Fitting a nanobody to the helical face of an anti-sigma factor antagonist

The anti-sigma factor antagonist from a candidate division KSB1 bacterium presents a mixed surface, where leucines, valines and phenylalanines lie among hydroxyl groups and charges. A binder must cover the greasy patches without stranding the polar groups between them. Everything said here about structures and binding is computed, not measured.

Target, possibly one domain of the protein: MLFHFYSAEQMMYCETRHENKVLIVSIASHETHFALAHELRTTVFQHIDNGERRMLVDLSRCEFIDSTFLGVLVGSAKKMNAAQGEFKLAGLGRNVRRLLQLTNLNRVFEAYENRQEALAAFYNCREVF

Starting nanobody: QVQLQESGGGLEQPGGSLRLSCATSGVIVGPFALGWYRQAPGKQRELVATFIGDDGKYYADFVEGRFTISRDNAKNTVYLQMNGLRPEDTAVYYCHALDIEVPELTVNEYWGQGTQVTVSS

This is the structural model for those sequences.
């Protein structure tokens, strides 16, 4: 069996950093593909298993996601929900928003226009008399 | 158990046509995605065409209007009509289904074994 190797540039499009105790996973690719979906799943699941409970996936640089990538986003949300954590999306372009609406998954995800709004939402509190 | 079985692949001349079929065994009621990916030698597997949600269809840009996805729900079969075939369409074509159970968000992903399409030069 021959192994096919992808270029390192194509395999390294999931960037992570912490900001205000939220793990931000940024997708640094215009379009998703099969290998990127696998990379995202590995990254997200490993971090949740290691105790991360506040995660933001930033899609602002990504114009198109395929159905395999969509499945990873759903599985990620499910895994975080089971861990009683928070999973949010930011920066959805027109095509991604349309995909979520067509699949009725717009109710599954908390999605925000940009990273700043999403980060603020992790700390939104209400006063009750 | 859900299984996907592709058929209809083969050898064709440039400009020719093929119709791929994918029969499902088992029950997928209202899948979130049902369609076709392909993988050429040395390349990543890539989306070709798929049904998404209730009424959505997506085609990859490289399809350029040459392929049409359709389905027969009574037969649990999805089709890919491939017209205007080119040598770069040579690949293994895989049927793909994605079913997401709400509210549990259980993701069930299914792949067929693939059918070879070869377009000679």
């Amino acid at each position: 069996m021959l192994f096919h190797f992808y270029s390192a540039e194509q395999m390294m499009y999931c960037e992570t950093r912490h900001e205000n105790k939220v793990l931000i996973v940024s997708i640094a690719s215009h379009e998703t593909h099969f290998a990127l979906a696998h990379e995202l799943r590995t990254t997200v699941f490993q971090h949740i298993d290691n105790g991360e409970r506040r995660m933001l996936v930033d899609l602002s640089r990504c114009e198109f996601i395929d159905s395999t990538f969509l499945g990873v986003l759903v599985g990620s949300a499910k895994k975080m929900n089971a861990a009683q954590g928070e999973f949010k999306l930011a920066g959805l372009g027109r095509n991604v928003r349309r995909l979520l609406q067509l699949t009725n998954l717009n109710r599954v995800f908390e999605a925000y226009e940009n990273r700043q709004e999403a980060l603020a939402a992790f700390y939104n509190c209400r006063e009750v008399f | 158990q859900v299984q996907l079985q592709e058929s209809g692949g083969g050898l064709e001349q440039p400009g020719g046509s093929l119709r791929l079929s994918c029969a499902t065994s088992g029950v997928i009621v209202g899948p979130f995605a049902l369609g076709w990916y392909r993988q050429a030698p040395g390349k990543q597997r890539e989306l070709v065409a798929t049904f998404i949600g209730d009424d959505g269809k997506y085609y990859a840009d490289f399809v350029e209007g040459r392929f049409t996805i359709s389905r027969d729900n009574a037969k649990n079969t999805v089709y890919l009509q491939m017209n205007g075939l080119r040598p770069e369409d040579t690949a293994v074509y895989y049927c793909h289904a994605l079913d997401i159970e709400v509210p549990e968000l259980t993701v069930n992903e299914y792949w067929g074994q693939g059918t070879q399409v070869t377009v000679s030069s």

Numbering runs sequentially along each chain and follows no antibody scheme. In the starting model, the binder's CDR3 lies along the target helix bearing Ser67, Gly71, Val74 and Lys78, while CDR1, CDR2 and the framework touch the surface alongside. Each mutant is built on, and compared with, the best design so far, called the template.

1. Under G56L and L105I, predicted affinity for the target goes down. In the template, CDR2's Gly56 grazes the target's Leu102, and CDR3's Leu105 rests against the target's Val74, Lys78 and Val108. One replacement adds bulk and the other moves a branch nearer the backbone, but the mutant has no reliable pose to show which matters.

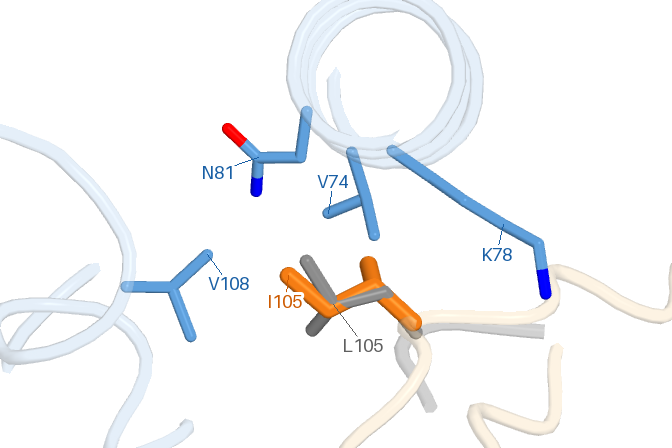
L105I overlaid on the template's pose near target Val74, Lys78 and Val108, with the old side chain gray, the new one orange and target residues blue. These views use one predicted model apiece and draw its polar contacts as dashes; the text counts only contacts that most of the models share.

2. With G56K applied, binding to the target is presumably reduced. A long, charged side chain replaces the glycine beside the target's Leu102, and the model finds no convincing placement for the binder. The position may lack room, or the loop may need glycine's backbone freedom.

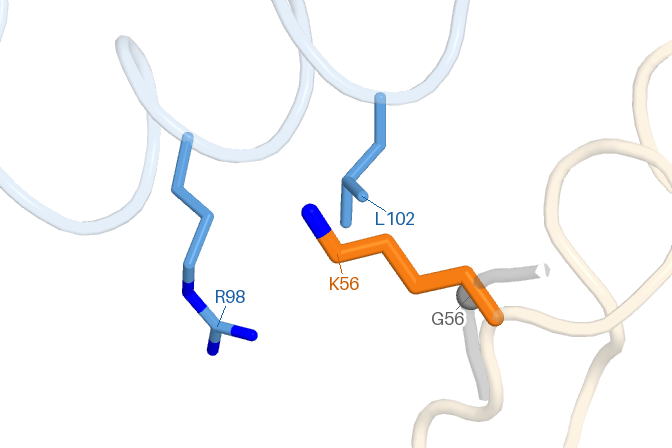
G56K overlaid on the template's pose, near target Arg98 and Leu102.

3. For the L98F mutant, predicted binding deteriorates. The binder's Leu98, in CDR3, sits against the target's Ser67 and Gly71. Glycine leaves a shallow hollow on a helix, which may suit leucine better than a rigid ring, although the mutant's pose is too uncertain to confirm this.

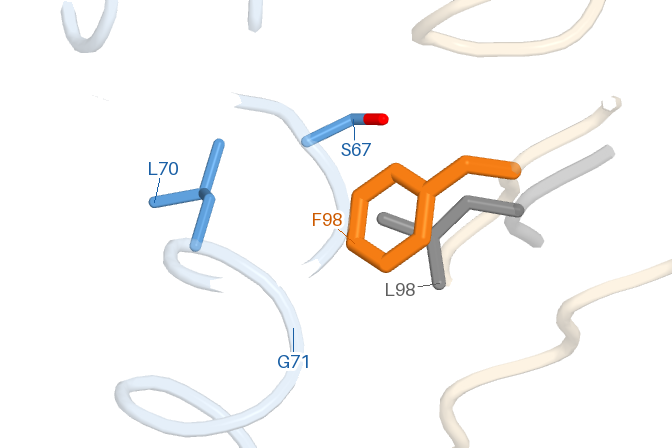
L98F beside target Ser67, Leu70 and Gly71.

4. Relative to the template, Y58R with E104T is predicted to give a better binder. CDR2's Tyr58 has no consistent contact, whereas arginine lies against the target's Phe64, a ring that suits its flat, cationic tip. In CDR3, Glu104's backbone hydrogen bond to the target's Lys78 fades to a light touch with threonine, and the binder's Glu109 loses its hydrogen bond to the target's Thr68. The new packing may outweigh these losses, but neither replacement is tested alone. Both enter the template.

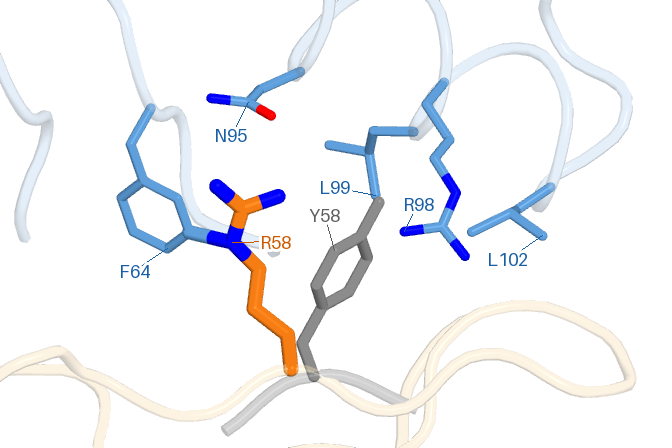
Y58R with target Phe64, Arg98, Leu99 and Leu102.

5. In terms of binding, H96Y with L105F presumably makes the mutant inferior to the template. CDR3's His96 only brushes the target's Ser67 and Thr68, while the binder's Leu105 already fits against the target's Val74, Lys78 and Val108. Either larger ring could crowd the interface, and no dependable pose emerges.

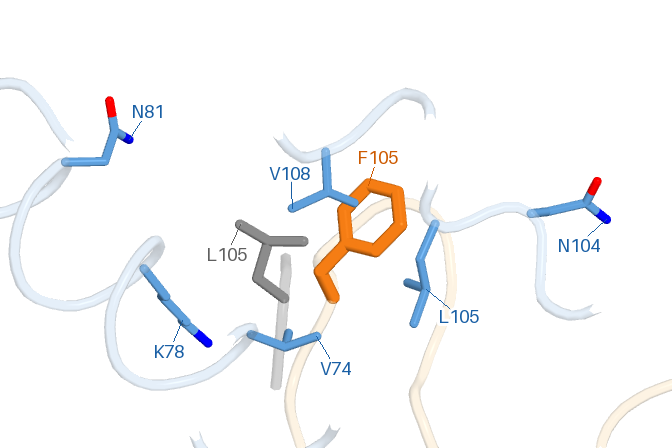
L105F near target Val74, Lys78 and Val108.

6. Carrying A33M and T106D, the binder forms a stronger predicted interaction than the template. CDR1's Ala33 hardly reaches the target's Ser67, but flexible methionine packs against both it and the target's Leu99. In CDR3, Thr106's hydrogen bond to the target's Lys78 becomes a salt bridge from aspartate.

Nearby, the binder's Tyr37 and His96 gain hydrogen bonds to the target's Ser67, its Ile52 shifts from the target's Thr103 to Leu102, and its Arg45 loses a backbone hydrogen bond to the target's Phe34. Fuller packing and charge pairing may both help, and the two replacements are carried forward.

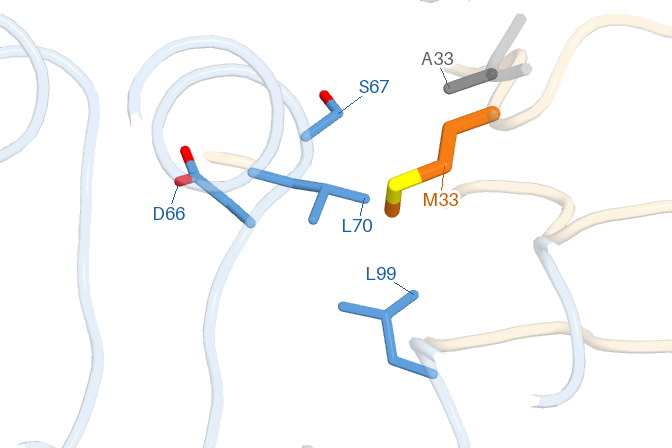
A33M with target Asp66, Ser67, Leu70 and Leu99.

7. Under G56F and L98T, predicted affinity goes down sharply, leaving no trustworthy pose. The binder's Gly56, next to the target's Leu102, acquires a ring, while its Leu98, now against the target's Ser67, Leu70 and Gly71, becomes smaller and more polar. Crowding at one position and lost packing at the other are both plausible.

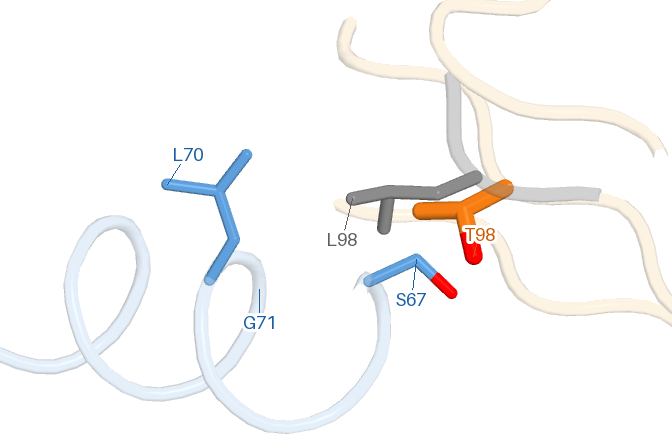
L98T beside target Ser67, Leu70 and Gly71.

8. With I52L and R58K applied, binding is presumably much reduced. In CDR2, leucine still meets the target's Leu99 and Leu102, and lysine still meets its Phe64. However, the hydrogen bond that Arg58 makes in this template to the backbone of the target's Ile65 disappears.

The binder's Tyr37 also loses a hydrogen bond to the target's Asp66, and its Tyr37 and Trp111 stop packing against the target's Thr68, although its Glu109 regains a hydrogen bond there. Even conservative replacements can apparently unsettle contacts elsewhere.

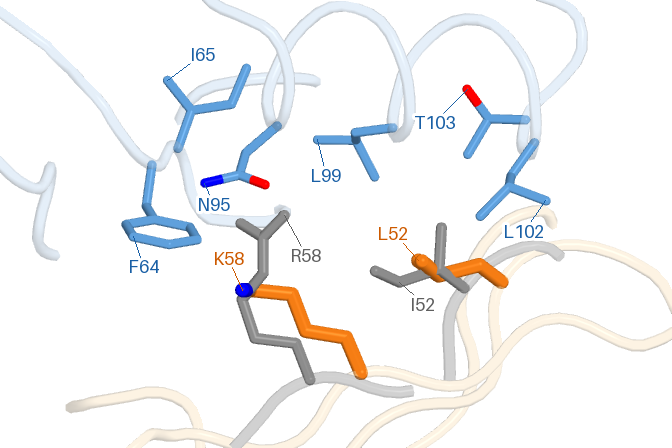
I52L and R58K with target Phe64, Ile65, Leu99 and Leu102.

9. For the mutant with M33S and V107L, predicted binding deteriorates greatly. Serine is probably too short to reproduce the binder's Met33 contact with the target's Leu99, and leucine may be too long where CDR3's Val107 meets the target's Gly71 and Val74. With the pose unresolved, neither can be singled out.

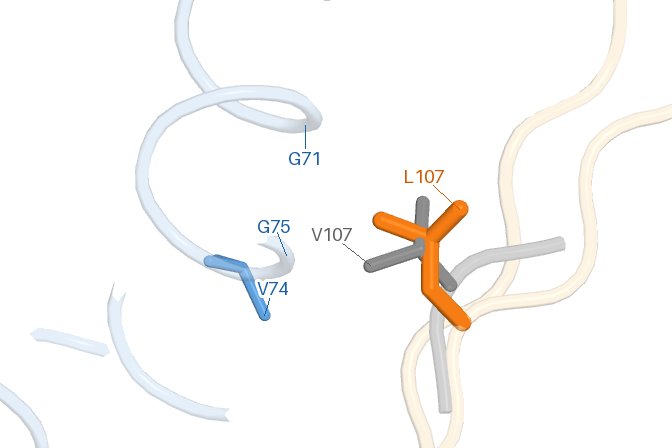
V107L near target Gly71, Val74 and Gly75.

10. Relative to the template, L98Y with I100L is predicted to give a far poorer binder. Tyrosine again brings a ring to the target's Ser67, Leu70 and Gly71, while leucine reshapes the contact of CDR3's Ile100 with the target's Val74 and Leu105. No firm pose results. Phenylalanine, threonine and tyrosine at binder position 98 suggest a need for leucine's shape, though only phenylalanine is tested alone.

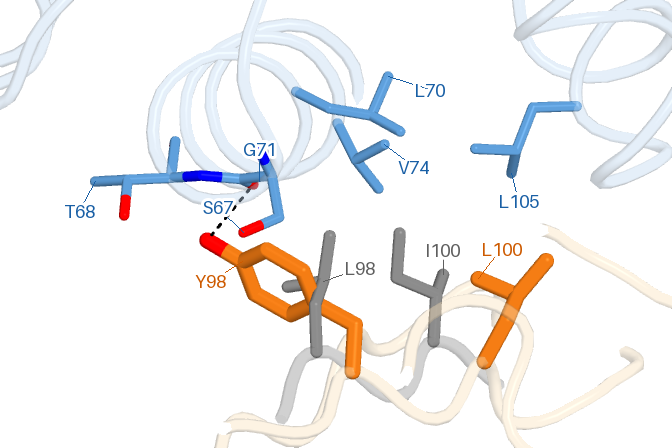
L98Y and I100L near target Ser67, Leu70, Gly71, Val74 and Leu105.

11. In terms of binding, I100N presumably makes the mutant far inferior to the template. The binder's Ile100 covers the target's Val74 and Leu105, whose side chains offer an amide no hydrogen bonds. The model cannot place this mutant with confidence, but losing that hydrophobic contact is a likely cause.

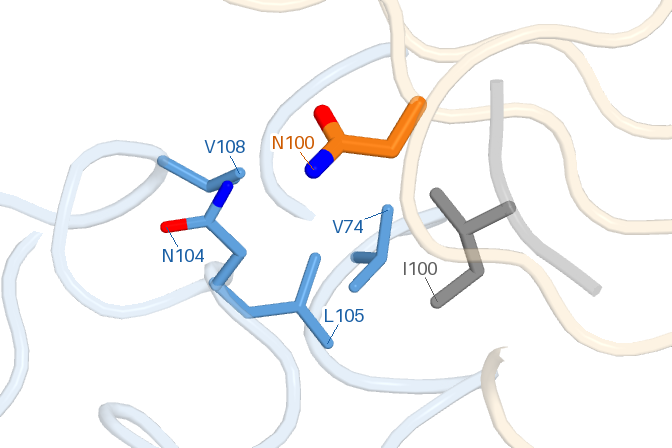
I100N near target Val74, Leu105 and Val108.

12. Carrying F32T, the binder forms a much stronger predicted interaction than the template. CDR1's Phe32 touches the target's Thr103 and Leu105, whereas threonine keeps only Thr103. The contacts alone do not explain the gain, though a smaller side chain may let the surfaces settle together more easily. This mutant becomes the template.

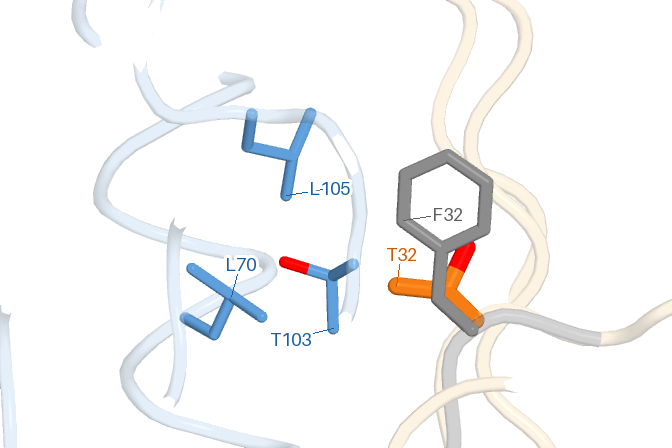
F32T with target Leu70, Thr103 and Leu105.

13. Under T32L and L105I, predicted affinity falls steeply, and the pose becomes uncertain. Leucine restores bulk beside the target's Thr103, and isoleucine alters the fit against the target's Val74, Lys78 and Val108. A preference for a small residue at binder position 32 would fit, but L105I appears in the first mutant too and could be responsible.

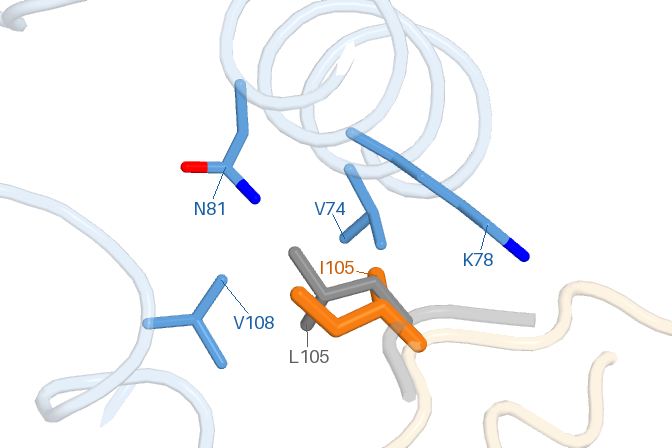
L105I near target Val74, Lys78, Asn81 and Val108.

14. With G30D applied, binding is presumably maintained. Neither glycine nor aspartate at this CDR1 position makes lasting contact with the target, so the added charge seems to have little to act on. The template keeps Gly30.

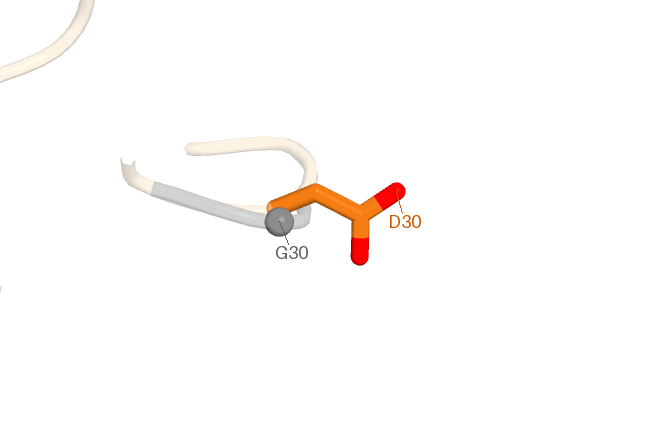
G30D, with no target residue close enough to draw.

15. For the V107K mutant, predicted binding deteriorates severely, and no credible pose is found. The binder's compact Val107 lies against the target's Gly71 and Val74. Lysine would bring both length and charge to a snug nonpolar spot, and the earlier leucine mutant is consistent with limited room there.

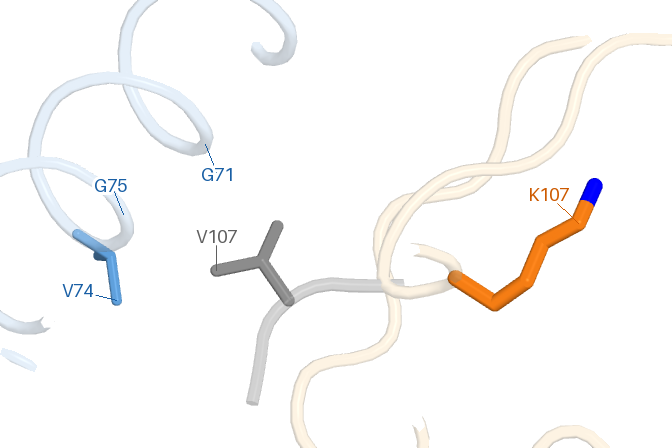
V107K overlaid on the template's pose, near target Gly71, Val74 and Gly75.

16. Relative to the template, T104D is predicted to give a roughly equivalent binder. Where the binder's Thr104 just touches the target's Lys78, aspartate restores a backbone hydrogen bond. That bond does not use the acidic side chain and seems to add little, so Thr104 stays.

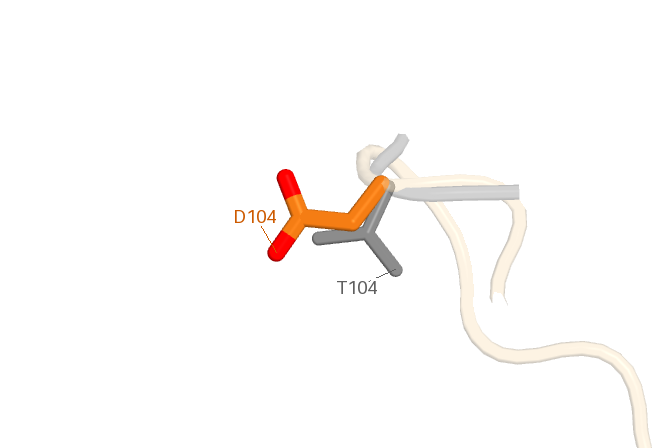
T104D, with no target residue near enough to be shown.

The best design is mutant 12, which carries F32T, A33M, Y58R, E104T and T106D. Its interface is modelled with confidence, and it is predicted to bind far better than the starting nanobody.

Final sequence: QVQLQESGGGLEQPGGSLRLSCATSGVIVGPTMLGWYRQAPGKQRELVATFIGDDGKRYADFVEGRFTISRDNAKNTVYLQMNGLRPEDTAVYYCHALDIEVPTLDVNEYWGQGTQVTVSS

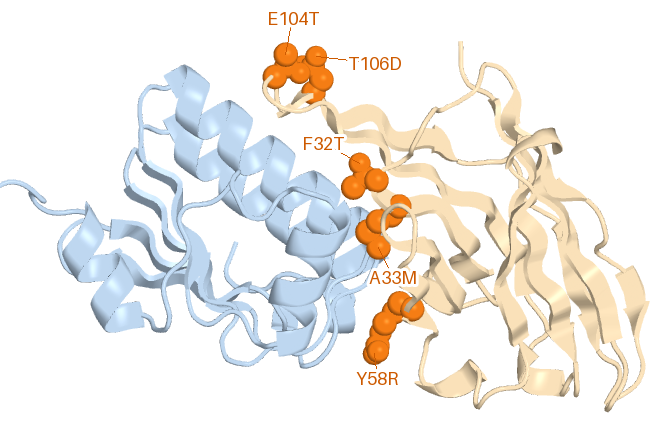
The final complex, with the target pale blue, the binder pale orange and the side chains that differ from the start as orange spheres.

Against this target, the predictions favor closely fitted aliphatic side chains in CDR3. The binder's Leu98, Ile100, Leu105 and Val107 cover the target helix from Ser67 to Lys78, and its Asp106 pairs with that lysine. In CDR1 and CDR2, they favor a small threonine at position 32, methionine at 33 and isoleucine at 52 against the target's Leu99, and arginine at 58 against the target's Phe64, although of these only Thr32 is supported by a single replacement.

The binder's Tyr37 and His96 supply hydrogen bonds around the target's Ser67, and its Arg45 and Trp111 pack against the target's Phe34. Binder positions 30 and 104 appear to tolerate aspartate without benefit. The predictions disfavor a side chain at the binder's Gly56, rings at 32 or 98, and polar or charged groups at 100 or 107, and they give no reason to reshape its Leu105.